# Designing a minibinder against uridine phosphorylase

The target is uridine phosphorylase from Halobacteroidaceae.

Target sequence: MPIHIEAKAEEVADIVLLPGNPQRAEYMAQKFLDDPQLYTDYREMYGYTGTFNGVEVSIQTTGMGVPSIGIMLEELKMLGAKTLIRVGTSGALTEDLDQADLIIGQSAATVGTTINQLDQDITLAPGADFELIKNLYDSAVNLDMPVHVGQIATSDYFYGKTDDYTEQLKRLADRGVLAVEMETAALYNIAAKYGLRAATVLTVSDHVFSQVRADKEKIQQGVDRMTEMVLDTVTKLYG

Starting binder sequence: SEFKRLYEKYKEMSPDAVFYLAYLAAVHSEDKEDLKRALELIEKLEKDKEYKKTFEGHMGKGTFEDLKEAIRKR

Predicted complex (target, then binder):
Amino acid sequence: MPIHIEAKAEEVADIVLLPGNPQRAEYMAQKFLDDPQLYTDYREMYGYTGTFNGVEVSIQTTGMGVPSIGIMLEELKMLGAKTLIRVGTSGALTEDLDQADLIIGQSAATVGTTINQLDQDITLAPGADFELIKNLYDSAVNLDMPVHVGQIATSDYFYGKTDDYTEQLKRLADRGVLAVEMETAALYNIAAKYGLRAATVLTVSDHVFSQVRADKEKIQQGVDRMTEMVLDTVTKLYG
Amino acid sequence: SEFKRLYEKYKEMSPDAVFYLAYLAAVHSEDKEDLKRALELIEKLEKDKEYKKTFEGHMGKGTFEDLKEAIRKR
């Protein structure tokens, strides 16, 4: 029985979008879904269900970090979710990315040990569901939205230790890792555990190694494009 | 059991991993010893006031109490 998502299984769709921030969950539901219904507001972890082009879709806040998304994913699994698409923001590790650019996270490296500590003596390399990311890419092309596809990193640290953490991120950047965020490796690991379909799309909100001032309006436009791309994919795969 | 093996290594885990381990035990284990150990780990984590403040900032106030209550109902 769920502890954190105060909902019945019939209130949660098979297809769930996963923003980390509850205000973004509310914004996405109100702007993009038809007839959005709030099914939980417990701890302000808002969850909404509505339709898009006739397809039932839920938008569920996950919170930030591995234990928050892990707990929420366990409970979404209990409630019958099958397809999980993270819609988040990230810090770019490369100058080839600008604010508001979109990333499809093909796979996720880890920085920190939280998700790895539950797998013990194995190192998993979980990636996104291929059919999901193929269709996300196709949607981006059809909607004339430039997108980058590749490896991202999931970090236990929002504001990590300056010297060691910065060096870890530089080594990841040197290996072509596009961006850092806090949830995707947990999403992909847990989806693999339960045989669920998962993908991640990210809007670039900042640069890790430079001091570019945030343009909130531009970033919000990126979040809107990300949401349109994901909902286009959901329509094509499940409509 | 998978939980007993993980419990032997909890001192090598981050506080976030320990919390998540306790949560997984609370919702998946049928073994009373696993549940007792999960409660003990959560109570130890809760005594770290800096960690509790940070974690509740992310998950919401009352998260520790909810998990302890869920374990005690098992």

All structures and binding outcomes described here are computed predictions, not measurements.

## Helix 2 and its flanking contacts

Trial 1 makes the binder substitution F19R, which is predicted to destabilize the complex greatly. Phe19 rests against target Ile71, whereas the arginine variant has no reliable bound structure. A charged group probably suits this nonpolar contact poorly. The starting sequence remains the working design.

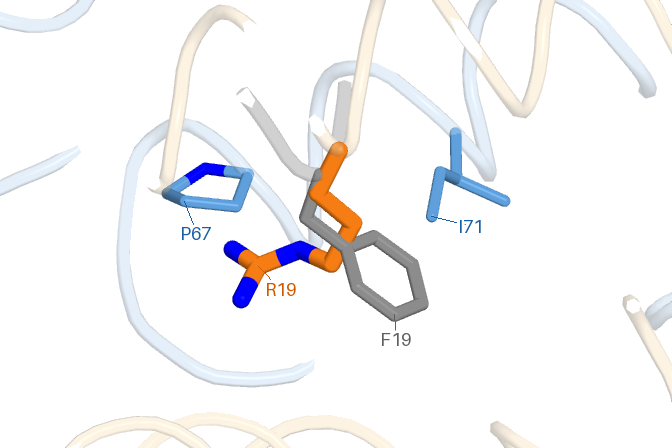
F19R is shown near target Pro67 and Ile71, with the old side chain gray, the new one orange and target residues blue. Throughout, dashed lines are the polar contacts of just the one model drawn; the discussion ignores those that don't recur across predictions.

Trial 2 combines R5F, K9T and E12S and ranks about the same, so none is kept. Binder position 5 makes no steady contact before or after. Thr9 loses the hydrogen bond that Lys9 makes to target Gln120, Ser12 gains a backbone hydrogen bond to target Gln117, and binder Leu6 leaves target Leu118. These helix 1 changes may cancel, or may each matter little.

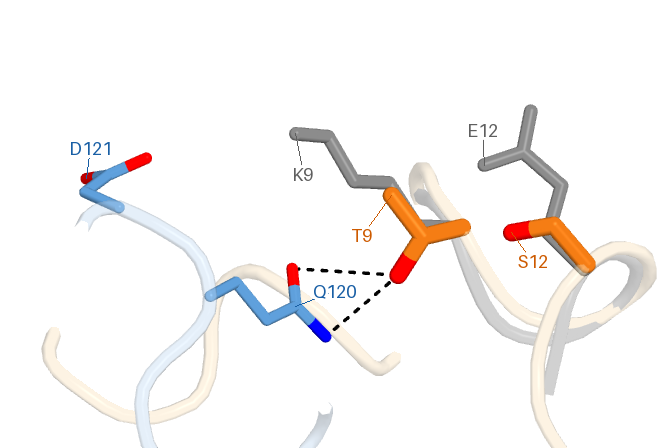
K9T and E12S are shown with target Gln120 and Asp121.

In trial 3, M59S leaves predicted binding essentially unchanged and is set aside. Methionine's packing against target Ser68 and Ile71 gives way to a hydrogen bond with Ser68, and binder Leu6 again loses target Leu118. The polar bond may compensate for the missing bulk.

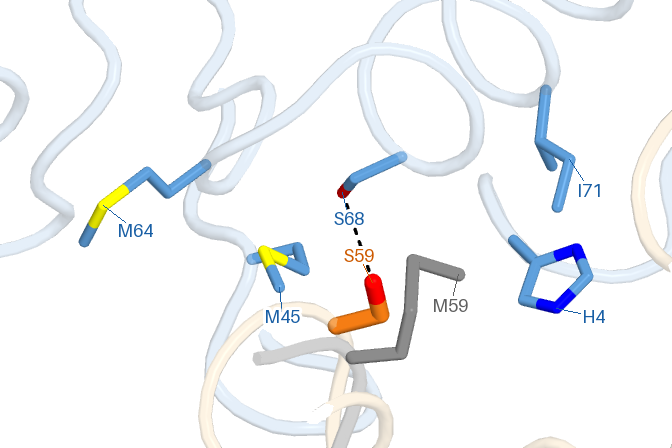
M59S is shown among target His4, Met45, Met64, Ser68 and Ile71.

Trial 4 pairs F19H with L21F and ranks far better, so both enter the working design. Binder Leu21 only grazes target Leu118, but the larger Phe21 lies against both Gln117 and Leu118. The ring at binder position 19 changes partners from target Ile71 to Pro67. Elsewhere, binder Tyr20 and Phe55 gain contacts with target Ile190 and Ser68, respectively, and binder His58 hydrogen-bonds to the backbone of target Met64, although binder Leu6, Ala17 and Tyr23 lose some packing. Fuller coverage of the target surface plausibly explains the gain, but neither substitution can be credited alone.

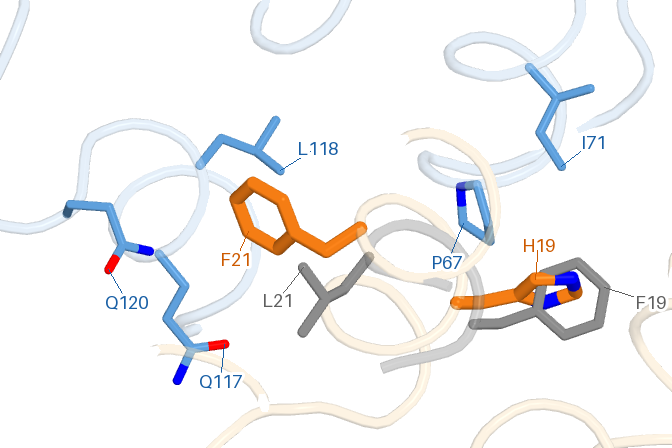
L21F and F19H are shown with target Pro67, Ile71, Gln117 and Leu118.

With F21V, V27I and G62E, the binder in trial 5 is much less likely to bind, by the model, and is discarded. In the working design, Phe21 covers target Gln117 and Leu118, Val27 touches target Ile3 and Met78, and Gly62 makes a backbone hydrogen bond to target Arg43. The variant cannot be placed with confidence. Losing the ring, crowding position 27 or restricting the glycine loop could each be responsible.

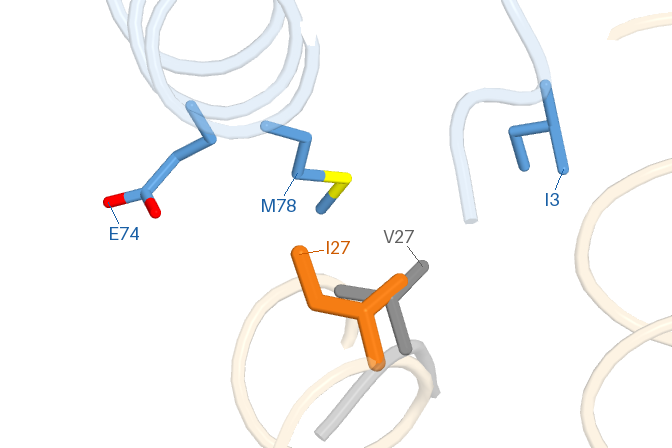
V27I is shown beside target Ile3, Glu74 and Met78.

Trial 6 introduces E12R and Y23V, which together are predicted to weaken binding sharply. Beforehand, binder Glu12 has a backbone hydrogen bond to target Gln117, while binder Tyr23 nestles against target His4, Ile71, Glu74 and Glu75 and hydrogen-bonds to Glu75. No dependable complex emerges afterward. The lost tyrosine is a reasonable suspect, though this pair cannot establish that. Neither substitution is retained.

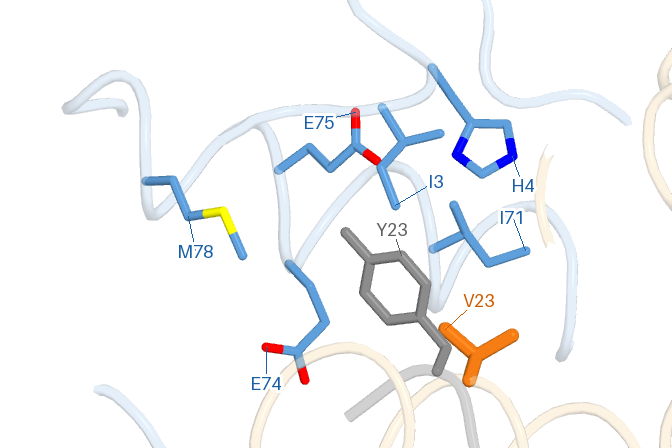
Y23V is shown with target His4, Ile71, Glu74 and Glu75.

## The region around target His4 and Arg43

Trial 7, comprising M13L, M59Q and D66F, ranks far worse and is dropped. Binder Met13 ordinarily touches target Gln117, and binder Met59 lies among target His4, Met45, Ser68 and Met72. Binder Asp66 hydrogen-bonds to target Tyr42 and forms a salt bridge with target Arg43. Phenylalanine can reproduce neither bond, which may explain the result, but the variant's placement is uncertain and the other substitutions could contribute.

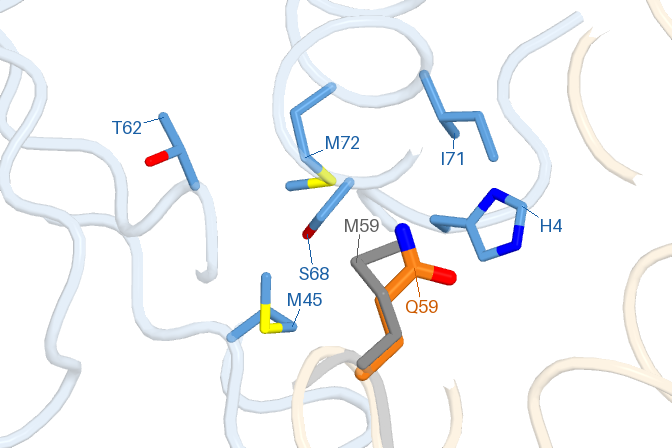
M59Q, laid onto the earlier design's pose, is shown near target His4, Met45, Ser68 and Met72.

Trial 8 makes T63G alone, and the predicted complex is strongly destabilized. Both residues merely brush target His4 and Arg43, so local contacts do not explain the effect. Farther away, binder His28 loses its hydrogen bond to target Glu74, and binder Phe55 leaves target Ser68. Glycine's flexibility may loosen helix 5, where it sits. The working design keeps Thr63.

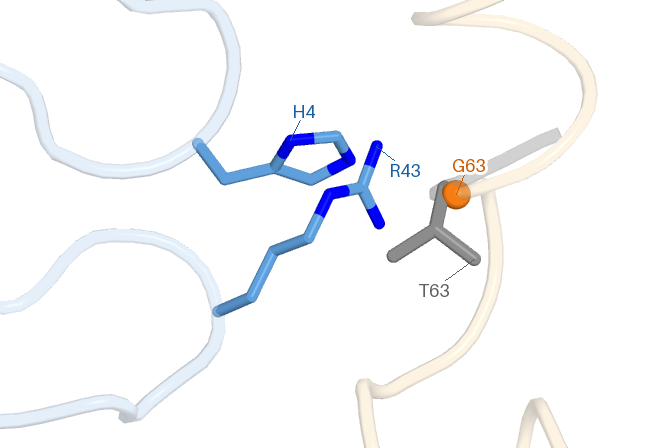
T63G is shown next to target His4 and Arg43.

Trial 9 tests Y23V by itself, and it ranks far worse. There is no convincing bound arrangement, so this substitution would suffice to account for trial 6. Valine presumably cannot span the surface that the tyrosine ring covers, and it has no hydroxyl to offer target Glu75. Binder Tyr23 stays.

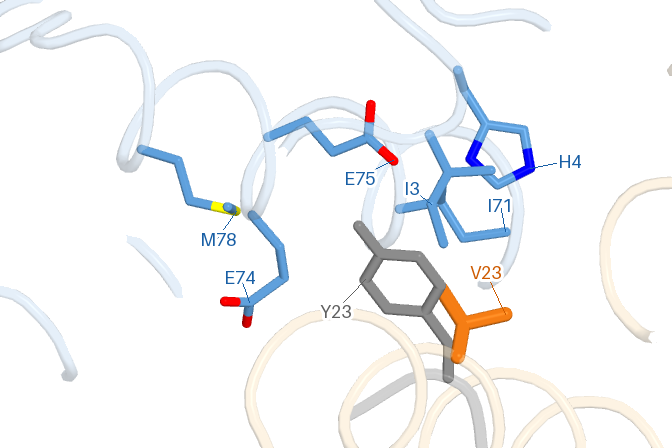
Y23V is shown amid target Ile3, His4, Ile71, Glu74, Glu75 and Met78.

In trial 10, T63E is predicted to strengthen binding and joins the working design. Where threonine hardly reaches the target, glutamate packs against and hydrogen-bonds to target His4 and forms a salt bridge with target Arg43. Target Ile3 regains contact with binder Tyr23 and loses it with binder Val27, while binder His28 and His58 give up hydrogen bonds to target Glu74 and Met64. Greater reach and complementary charge appear to outweigh these losses.

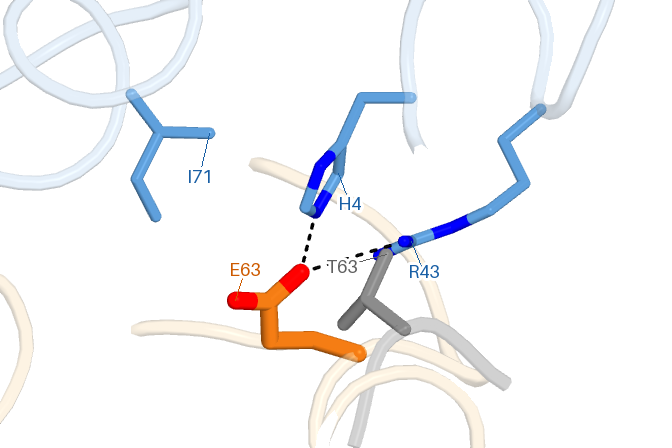
T63E is shown with target His4, Arg43 and Ile71.

Trial 11, E63N, ranks worse, so the glutamate remains. Asparagine preserves the hydrogen bond to target His4 but loses the packing there and the salt bridge with target Arg43. Binder Met59 gains contact with target His4, and binder Tyr23 loses target Ile3. The comparison suggests that glutamate's length, charge or both add something beyond a hydrogen bond.

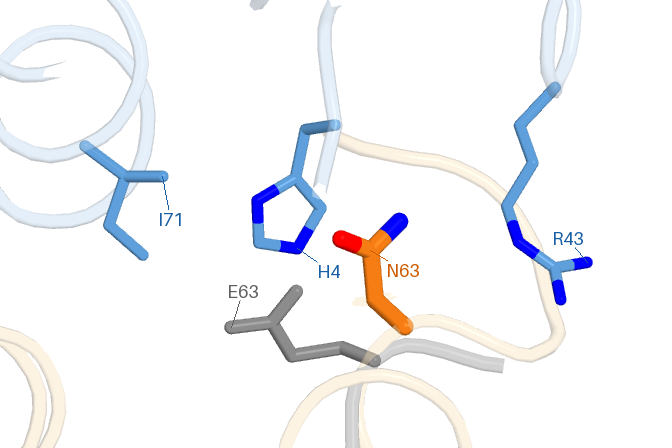
E63N is shown near target His4, Arg43 and Ile71.

Trial 12 combines E63D and D66M, with a large predicted weakening of binding, and neither is adopted. In the working design, Glu63 and Asp66 both pair with target Arg43 and hydrogen-bond to target His4 and Tyr42, respectively. The variant yields no trustworthy complex. Shortening one acid and removing the other probably disrupts this network, though their effects cannot be separated.

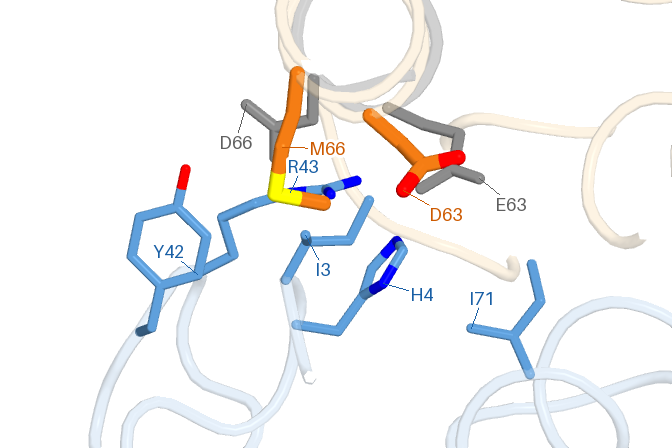
D66M and E63D, laid onto the earlier design's pose, are shown with target His4, Tyr42 and Arg43.

## Helix 2 and the preceding loop

Trial 13 brings S14T, A22T and K49P, making the binder more likely to bind, by the model. All three are carried forward. Thr14 preserves the hydrogen bonds of Ser14 to target Thr114 and Gln117, and binder positions 22 and 49 have no steady target contact in either design. Direct contacts therefore do not explain the gain. Elsewhere, binder His19 picks up target Ile71, and binder His28 and His58 recover their bonds to target Glu74 and Met64, while helix 1 loses contacts with target Gln117 and Gln120. The substitutions may collectively adjust how the binder sits.

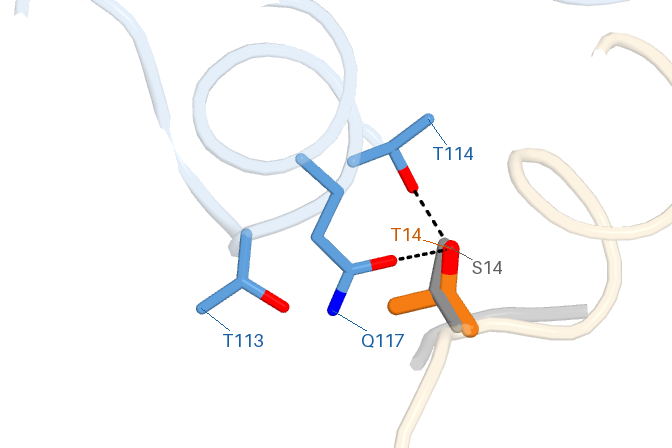
S14T is shown beside target Thr113, Thr114 and Gln117.

Trial 14 applies A17V, Y23E and M59F, ranks far worse and is rejected. Before substitution, binder Ala17 touches target Gln117, binder Met59 packs against target His4 and Ile71, and binder Tyr23 holds its broad patch. The variant has no well-defined placement. Exchanging the tyrosine ring for a negative charge beside target Glu74 and Glu75 is probably unfavorable, although added bulk at the other positions may also interfere.

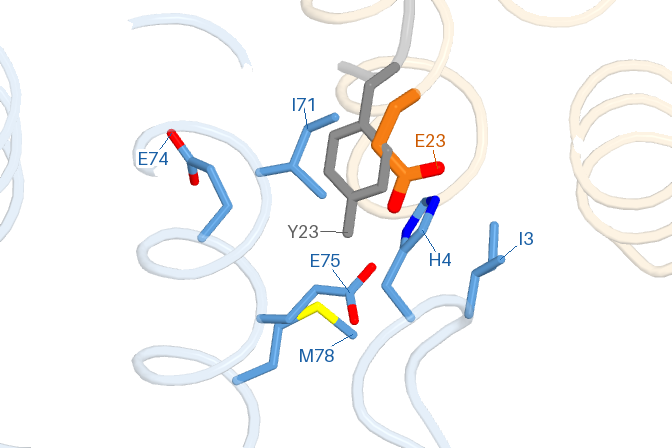
Y23E is shown with target His4, Ile71, Glu74 and Glu75.

In trial 15, L24K is predicted to destabilize the complex severely, leaving the working design unchanged. Binder Leu24 lies against target Glu74, so lysine might seem to offer a salt bridge, yet no reliable complex results. Leucine's nonpolar packing may be worth more than a charge pair that must shed water to form.

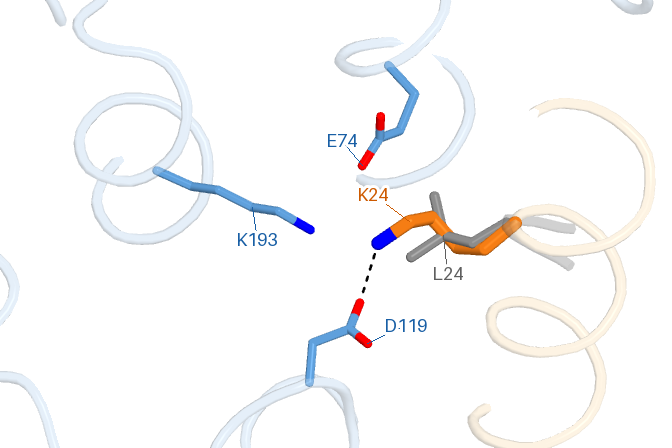
L24K is shown near target Glu74, Asp119 and Lys193.

## The interface as a whole

The best design is that of trial 13, carrying S14T, F19H, L21F, A22T, K49P and T63E. It ranks far better than the start, and its interface is predicted with confidence.

Final binder sequence: SEFKRLYEKYKEMTPDAVHYFTYLAAVHSEDKEDLKRALELIEKLEKDPEYKKTFEGHMGKGEFEDLKEAIRKR

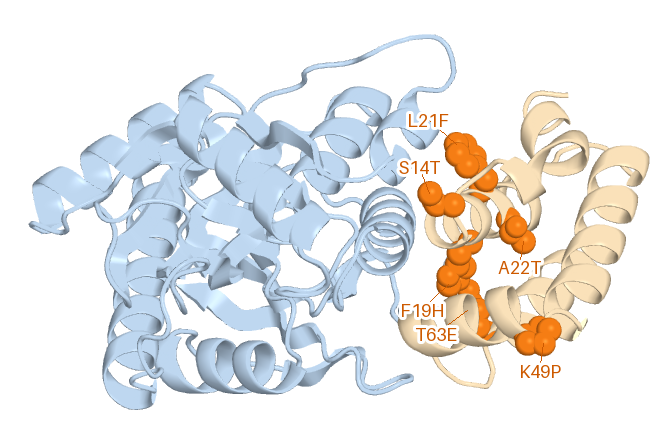
The final complex is shown with the target pale blue, the binder pale orange and side chains that differ from the start as orange spheres.

The predictions favor a binder whose helix 2 presents rings and nonpolar side chains. The clearest cases are Tyr23, which covers the surface around target Ile71 and bonds to target Glu75, and Leu24, against target Glu74. Binder His19 and Phe21 are favored as a pair. Binder Tyr20 and the hydroxyl-bearing Thr14 supply further hydrogen bonds, although their individual importance is untested.

On helix 5, the predictions favor acidic side chains facing target His4, Tyr42 and Arg43. Glutamate is the best residue tried at binder position 63, though in the final model it retains only its hydrogen bond to target His4, and binder Asp66 supplies the salt bridge. Helix 1 tolerates some change, and binder position 59 accepts serine in the starting design. The predictions argue against arginine at binder position 19, valine at 23, lysine at 24 and glycine at 63, and, less conclusively, against replacing Asp66 with a hydrophobic residue.